Q: What chemical problem does this site on a TonB-dependent receptor from Capnocytophaga pose for a nanobody?

A: The surface is largely helical, with acidic, basic and amide side chains set among aromatic rings. A binder has to cover the greasy parts while giving any polar group it buries a partner in place of water. Every structure and outcome here is computed, so effects on binding are a model's plausible guesses and not measurements.

Q: The target sequence is: MFVQCKDVNARERDACFYDFFSQYIKQSILKSPYKELEGEATLLFSVEKDGSVALVRCVASSLYIRKEVQRTMDQFPKLIPAQQWGKPVRYFYRCRIRLN

The starting nanobody is: QVQLVESGGGLVQAGGSLRLSCAASGFTLSTYSTYWYRQAPGKEREWVAAIFAVDGSTRYADSVKGRFTISRDNAKNTVYLQMNSLKPEDTAVYYCNVIVFPGVGPPKSYWGQGTQVTVSA

Here is the predicted structure of the unmutated complex.
């Protein structure tokens, strides 16, 4: 979970997370050395117990988008891990992004 | 440079209305989510409302839901907070906040200087 999403109501935190995640990925890809990329990608990724982010699978409309997603996820900052019974747990997320 | 400027605050009687504005310069406001916060004297800053970048949807704190409406005018690069049915407990300095994702390097949080809202009985 992004730290900024702790401020909103608990029931809004999932929506806040996907909104920030989508912004982060989209803006990182748009700063790629390749030309502005068009298309879409669907990511399956995990946030580990230590907050590290790992890409599990990416289905993208082009090879270039897939490569830029991989690069961004490799450099992704640590997040607040999911909690169960007060203890950090690994949790899986699915996100779809569109690039225009 | 990135700048946020709030305006529209003032003194209003309970039951009244105000519209706050957050005008952005140095970036396109609709690219990022915009948040309204408020801070009353002696209290911690609290979240009030948000408009999300991903889908334009809006979210509200329970204390203002049904009374406040956040909206965006992309042509003016401005986000608004329409505040209706104002109560004395709405008295606070209101701030807009944007977190900018530059694509390289860490995200940056930007705040305006705030605008005072005072609701008298």
């Amino acid at each position: 979970m992004f730290v900024q999403c702790k401020d909103v109501n608990a029931r809004e935190r999932d929506a806040c997370f996907y909104d920030f995640f989508s912004q982060y990925i989209k803006q990182s890809i748009l700063k790629s050395p390749y030309k502005e990329l068009e298309g879409e990608a669907t990511l399956l990724f995990s946030v580990e117990k230590d907050g590290s982010v790992a890409l599990v699978r990416c289905v993208a409309s082009s090879l270039y988008i897939r490569k830029e997603v991989q690069r961004t996820m490799d450099q992704f900052p640590k997040l607040i891990p999911a909690q169960q019974w007060g203890k950090p747990v690994r949790y899986f997320y699915r996100c779809r992004i569109r690039l225009n | 440079q990135v700048q946020l400027v709030e305006s529209g605050g003032g003194l209003v009687q309970a039951g009244g209305s105000l519209r706050l504005s957050c005008a952005a310069s140095g970036f396109t406001l609709s690219t990022y989510s915009t948040y309204w916060y408020r801070q009353a004297p002696g209290k911690e800053r609290e979240w009030v409302a948000a408009i999300f970048a991903v889908d334009g949807s809006t979210r509200y704190a329970d204390s203002v839901k049904g009374r406040f409406t956040i909206s965006r005018d992309n042509a003016k690069n401005t986000v608004y907070l329409q505040m209706n049915s104002l109560k004395p407990e709405d008295t606070a300095v209101y701030y807009c906040n944007v977190i900018v994702f530059p694509g390289v390097g860490p995200p940056k949080s930007y705040w305006g200087q705030g605008t005072q809202v005072t609701v008298s009985a």

Numbering runs sequentially along each chain, without an antibody scheme. What does the binder's S33→G in CDR1 do?

A: S33 hydrogen-bonds to the target's D19 and Q23. The variant comes out level in the prediction, so the starting design remains the running best. Glycine only grazes Q23, which suggests that the serine's bonds add little net benefit, perhaps because water serves those polar groups as well.

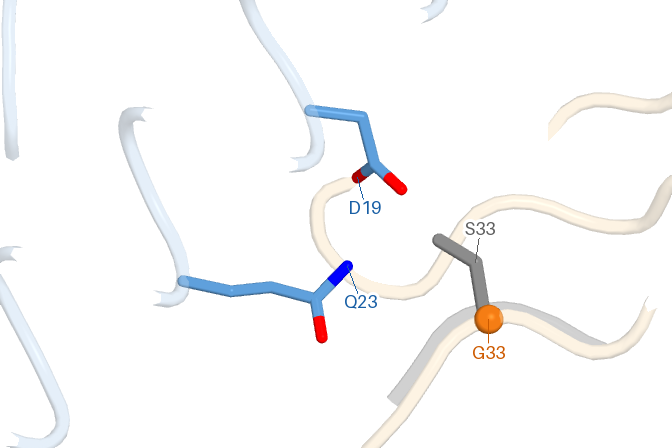
The binder's S33→G beside target D19 and Q23, with the old side chain gray, the new one orange and target residues blue. Dashes in these pictures mark polar contacts in a single prediction; the discussion ignores those that don't recur across predictions.

Q: What about I99→L in CDR3?

A: The binder's I99 rests against the target's Q4 and F20. The prediction has this variant about even with the running best, and isoleucine stays. Leucine covers the same residues, while the binder's S33 adds a backbone hydrogen bond with target Q23. The branching of this hydrophobic side chain seems to matter little.

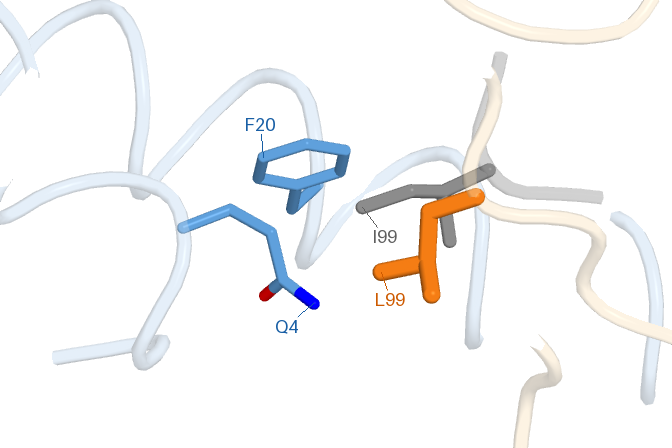
The binder's I99→L, with target Q4 and F20.

Q: How does R59→Q in CDR2 fare?

A: The binder's R59 lies against the target's E12 and forms a salt bridge with it. This variant comes out far behind in the prediction and is dropped. The model cannot place it on the target with confidence. Glutamine is shorter and neutral, so it probably gives up both the charge pairing and the surface that arginine lays against E12.

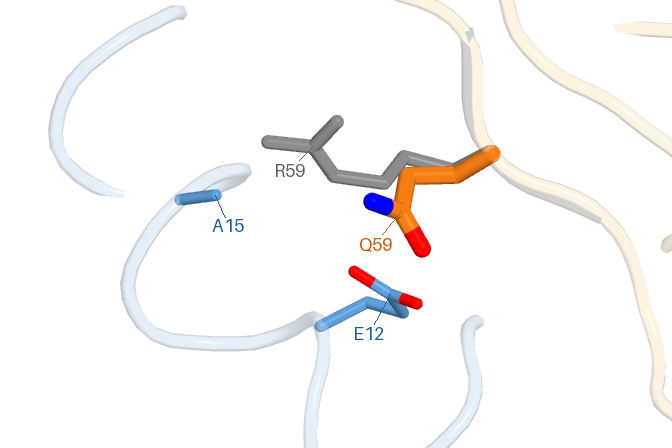
The binder's R59→Q, overlaid on the earlier pose, near target E12 and A15.

Q: And P102→T in CDR3?

A: The binder's P102 just brushes the target's K31. The prediction shows no real difference, and the running best stands. Threonine has only glancing contact with target Q27 and K31, so this position appears peripheral, and the loop seems not to need proline's rigidity.

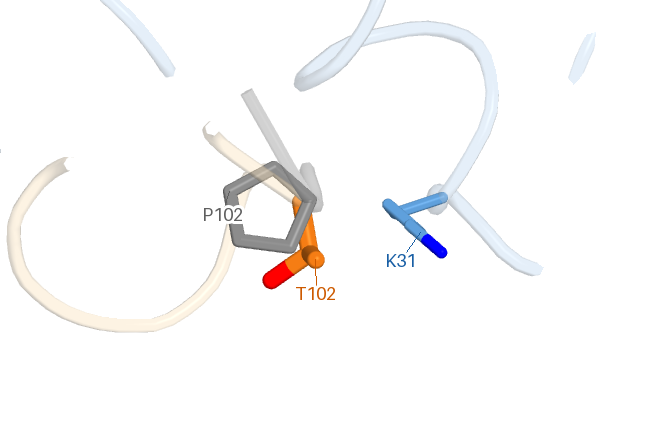
The binder's P102→T beside target K31.

Q: What happens next door with G103→S?

A: The binder's G103 lightly touches the target's Q27, S28 and K31. Serine comes out behind in the prediction, so glycine is kept. Only a faint contact with K31 remains. Such light contacts explain little, but the loop may need glycine's backbone freedom or its lack of bulk.

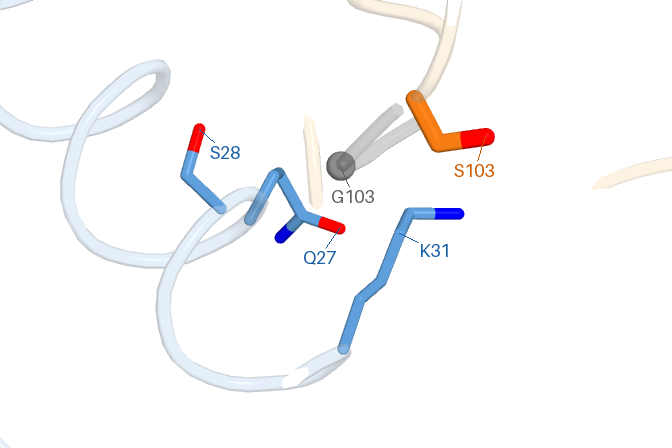
The binder's G103→S, with target Q27, S28 and K31.

Q: What does F52→M do in CDR2?

A: The ring of the binder's F52 sits on the target's A15, C16 and D19. The prediction puts the variant far behind, and it is set aside. No reliable pose emerges. Methionine is also hydrophobic, so the likely loss is the broad, rigid face that phenylalanine presents to the helix.

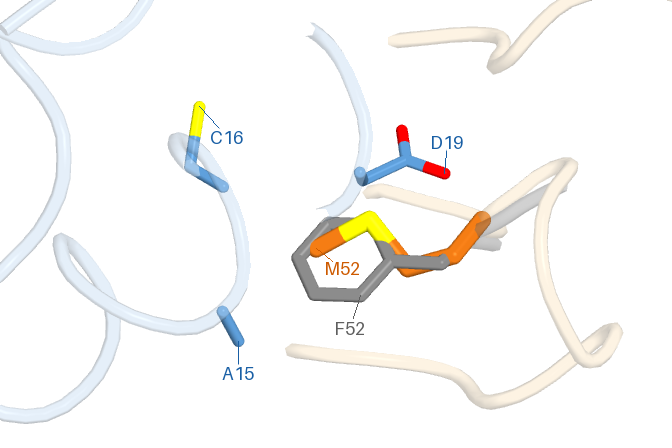
The binder's F52→M at target A15, C16 and D19.

Q: How about F101→R in CDR3?

A: The binder's F101 nestles among the target's F20, Q23, Y24 and Q27. Arginine comes out a long way behind in the prediction and is not kept. The binder adopts a different pose, with R101 forming a salt bridge to target D19. The original, partly aromatic patch probably suits a charge poorly, and the new ion pair does not compensate.

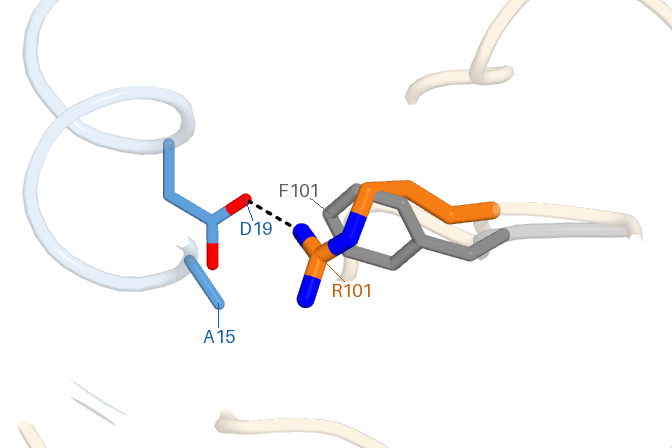
The binder's F101→R, with the old binder overlaid on the new pose, near target A15 and D19.

Q: And F101→L at the same position?

A: This again replaces the ring lying on target F20, Q23, Y24 and Q27. It comes out level in the prediction, leaving the running best unchanged. Leucine holds on to F20 and Q23 but no longer packs against the others. Nonpolar cover there seems sufficient, even without a ring.

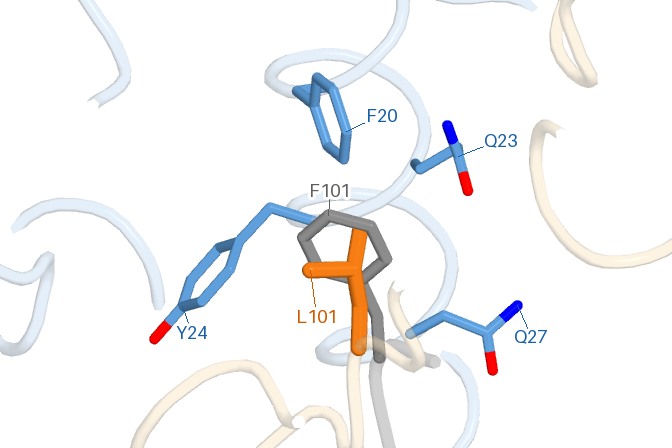
The binder's F101→L among target F20, Q23, Y24 and Q27.

Q: What comes of F52→Y?

A: This adds a hydroxyl to the binder's ring on target A15, C16 and D19. In the prediction it comes out behind, so phenylalanine stays. Tyrosine covers the same residues, but the binder's Y37 loses its hydrogen bond to target D7, its W47 trades D7 for E12, and its P107 replaces Y35 against target F20. Accommodating the hydroxyl may nudge the whole interface.

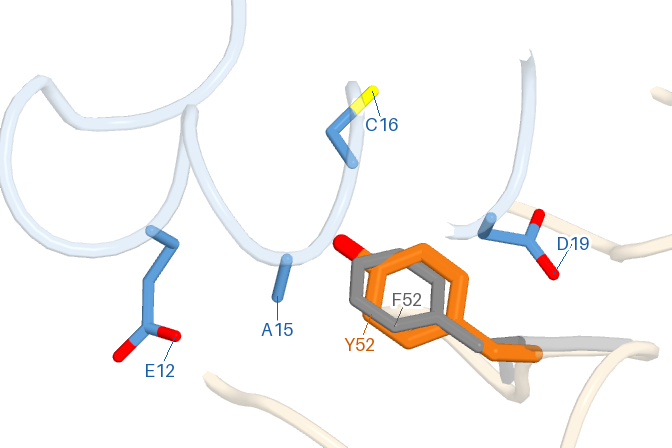
The binder's F52→Y, with target E12, A15, C16 and D19.

Q: And F52→G?

A: This removes the side chain covering target A15, C16 and D19. The variant lands far behind in the prediction, without a dependable pose, and is discarded. Taken with methionine and tyrosine, it suggests that this spot favors a flat, unsubstituted ring.

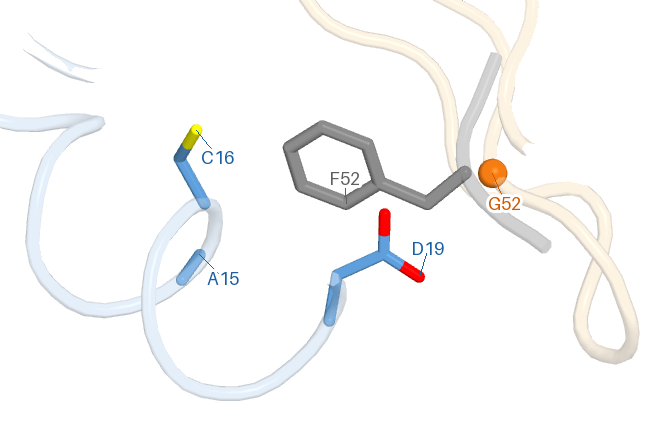
The binder's F52→G, overlaid on the earlier pose, at target A15, C16 and D19.

Q: What does R59→Y do?

A: It replaces the binder's arginine that pairs with target E12. Tyrosine comes out behind in the prediction, so arginine is retained. The ring still leans on E12, and the binder's S33 gains a backbone hydrogen bond with target Q23, but the salt bridge is gone. Since glutamine fares worse still, packing and positive charge probably both contribute.

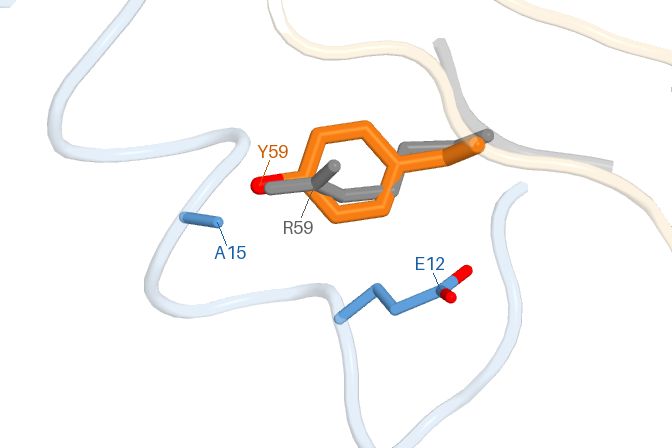
The binder's R59→Y near target E12 and A15.

Q: How does Y32→F in CDR1 fare?

A: The binder's Y32 lies against the target's Q27. This variant comes out ahead in the prediction and becomes the running best. Phenylalanine keeps that contact, the binder's S33 gains a backbone hydrogen bond with target Q23, and its K65 no longer sits close to the like-charged target R11. Shedding an unpartnered hydroxyl may help, though the contacts do not settle the cause.

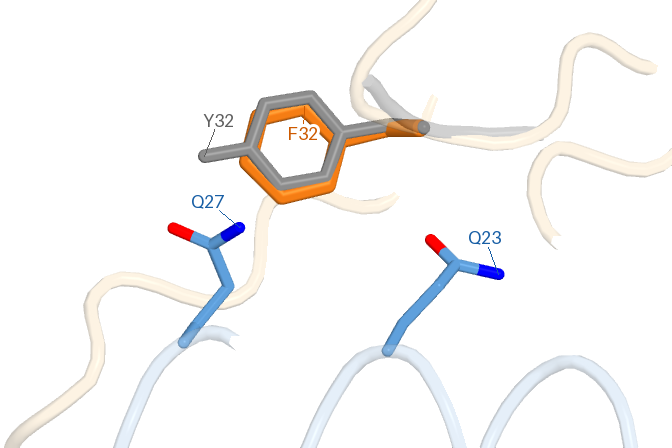
The binder's Y32→F beside target Q23 and Q27.

Q: With F32 in place, what about P107→G in CDR3?

A: The binder's P107 only skims the target's Q4. The prediction leaves the variant about even with the running best, so proline stays. Glycine makes no lasting contact with the target, and so slight a touch was presumably worth little.

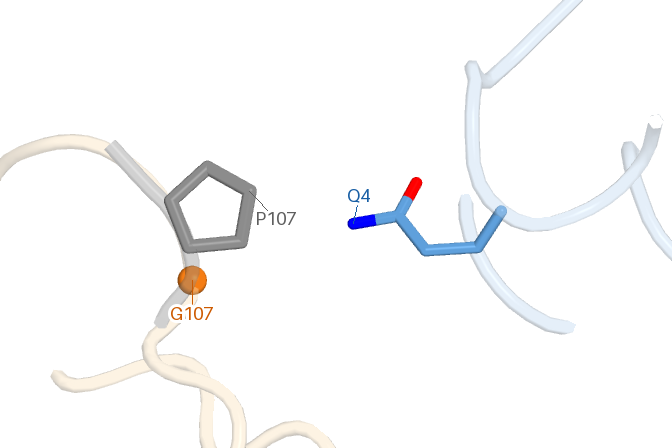
The binder's P107→G near target Q4.

Q: And I99→Y?

A: The binder's I99 still packs against target Q4 and F20. Tyrosine comes out neither ahead nor behind in the prediction and is not adopted. It covers the same residues, while the binder's K65 is again near target R11. As leucine is also tolerated, this position seems to accept varied bulky side chains without rewarding extra size.

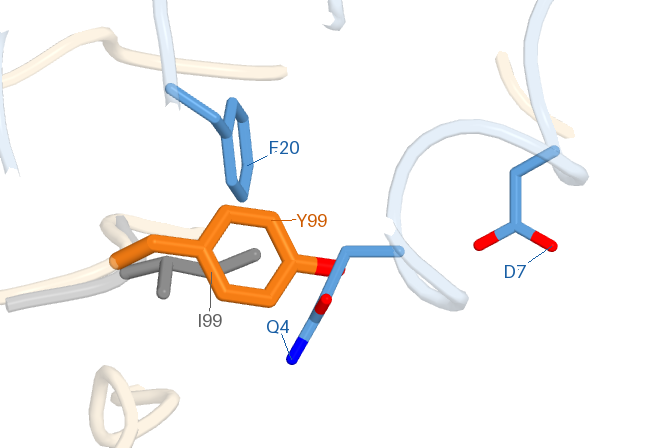
The binder's I99→Y, with target Q4, D7 and F20.

Q: What happens with T31→L in CDR1?

A: The binder's T31 makes only fleeting contact with target Q23 and Q27. The prediction puts leucine ahead, and the running best now carries both L31 and F32. L31 settles on the target's loop residues P33 and Y34, and the binder's F32 moves from Q27 to P33. New hydrogen bonds join the binder's T28 backbone contact to target Y34 and its Y37 to target Q4. Its S33 loses the backbone bond with target Q23, and its Y35 leaves target F20. The gain probably comes from burying the proline and tyrosine rings under nonpolar side chains.

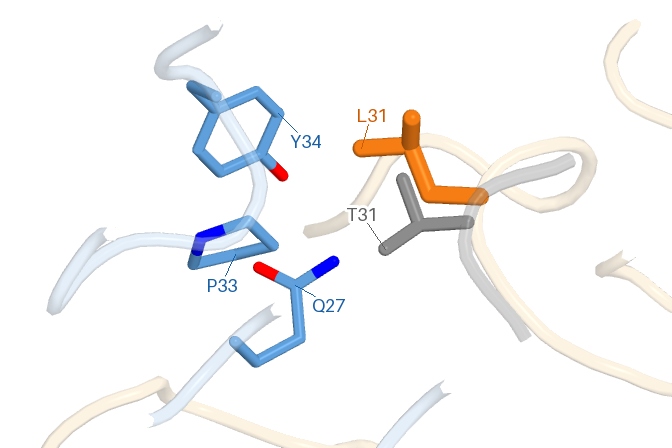
The binder's T31→L, with target Q27, P33 and Y34.

Q: What does G103→Q do on that background?

A: The binder's G103 now brushes target Q27, S28, K31 and S32. Glutamine comes out far behind in the prediction and is dropped. It packs against and hydrogen-bonds to S32, and the binder's V54 and P102 gain contacts with target S22 and Q27, respectively. However, the binder's Y37 loses its hydrogen bonds to target Q4 and D7, as does its N97 to Q4. Making room for a side chain may pull the binder off those distant partners.

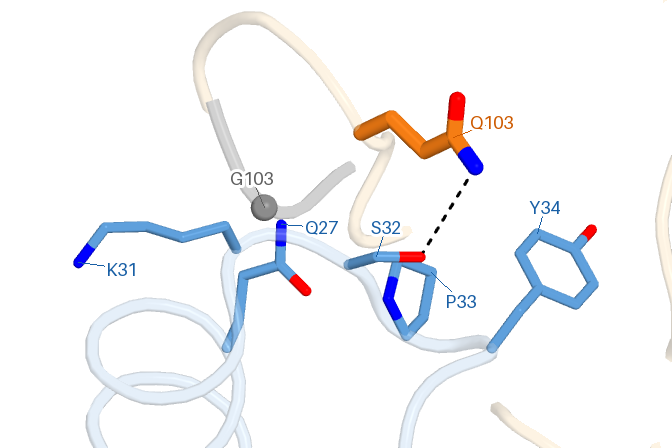
The binder's G103→Q, with the old binder overlaid on the new pose, near target Q27, K31, S32, P33 and Y34.

Q: How about F101→N?

A: The binder's F101 still covers target F20, Q23, Y24 and Q27. The running best stays, as this variant comes out far behind in the prediction. Asparagine packs against Y24 and Q27 and hydrogen-bonds to the Y24 backbone and to target S28, but leaves F20 and Q23. The binder also loses hydrogen bonds from Y37 to target Q4 and D7, and from D62 to target N9. Alongside leucine and arginine, this suggests that polar bonds cannot replace nonpolar cover here.

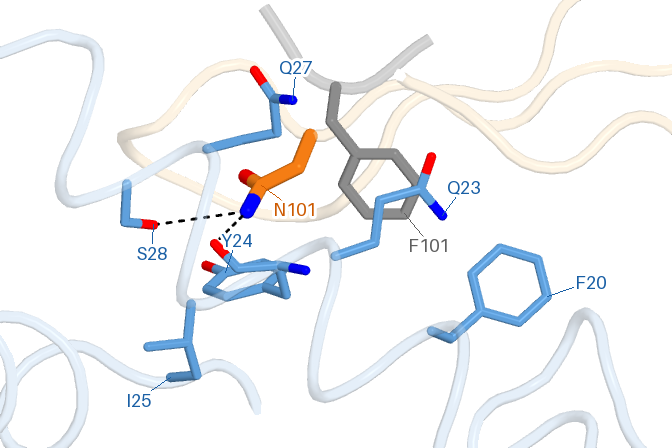
The binder's F101→N among target F20, Q23, Y24, I25, Q27 and S28.

Q: And N97→D in CDR3?

A: The binder's N97 hydrogen-bonds to the target's Q4. Aspartate comes out behind in the prediction, so asparagine remains. D97 finds no steady partner, and the binder's Y37 lets go of target D7, although its Y35 and P107 pick up target C16 and F20, respectively. Aspartate cannot donate a hydrogen bond as the amide can, and its charge may be unwelcome near an acidic surface.

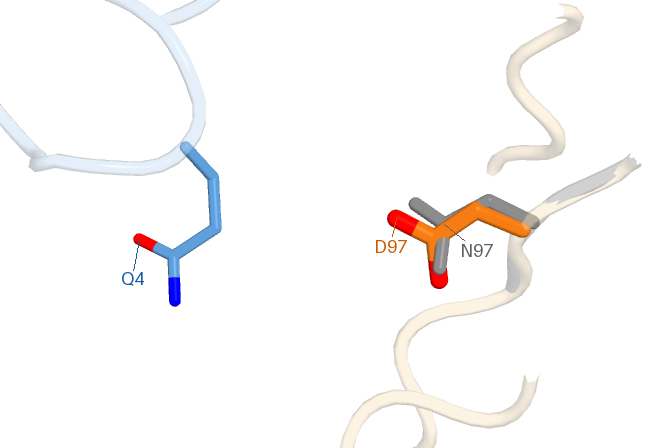
The binder's N97→D beside target Q4.

Q: What comes of G103→T?

A: This replaces the binder's glycine that grazes target Q27, S28, K31 and S32. The prediction places it behind, and glycine stays. Threonine only brushes target Q27, K31, S32 and P33. The binder's P107 gains target F20, but its T28, Y37 and V104 lose bonds or packing with target Y34, D7 and K31, respectively. Like serine and glutamine, threonine probably disturbs a loop shape that glycine permits.

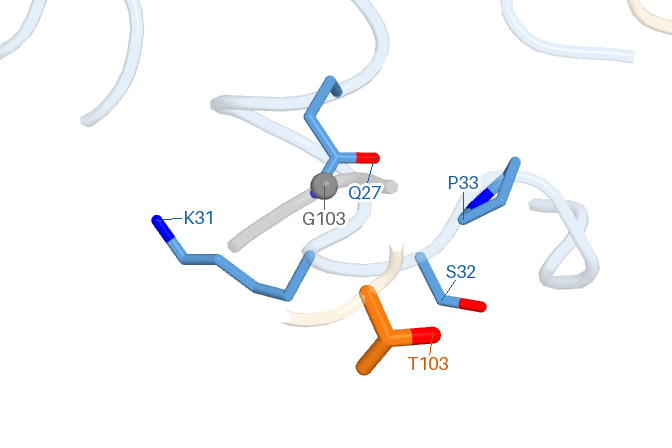
The binder's G103→T, with the old binder overlaid on the new pose, near target Q27, K31, S32 and P33.

Q: Which design is best overall?

A: The one carrying T31→L and Y32→F comes out far ahead of the start in the prediction, with a confidently modelled interface. Its sequence is: QVQLVESGGGLVQAGGSLRLSCAASGFTLSLFSTYWYRQAPGKEREWVAAIFAVDGSTRYADSVKGRFTISRDNAKNTVYLQMNSLKPEDTAVYYCNVIVFPGVGPPKSYWGQGTQVTVSA

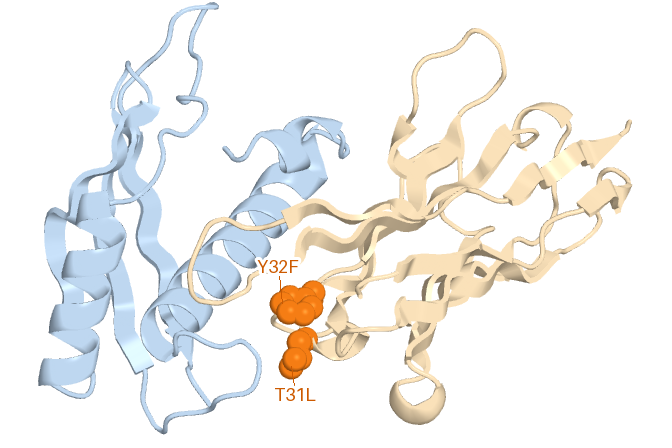
The whole final complex, with the target pale blue, the binder pale orange and the side chains that differ from the start as orange spheres.

Q: What does this target want from a binder?

A: The predictions favor a plain phenylalanine ring at binder position 52 over target A15, C16 and D19, and an arginine at 59 paired with target E12. They favor a nonpolar side chain at 101, phenylalanine or leucine, over target F20 and Q23, and leucine at 31 with phenylalanine at 32 against the target's P33 and Y34 patch. Glycine is preferred at 103, and a neutral amide at 97 facing target Q4.

The binder's framework residues Y37, W47, Y60 and D62 meet the target from Q4 to R11, while its A53 and V54 make backbone hydrogen bonds with target D19, though no variant changes these directly. Binder positions 33, 99, 102 and 107 tolerate the substitutions tried.

The predictions argue against replacing or hydroxylating the ring at 52, removing the charge at 59, placing an acid at 97, making 101 polar or charged, and adding a side chain at 103. They also warn against counting a new hydrogen bond or salt bridge as a gain when it comes at the cost of contacts elsewhere.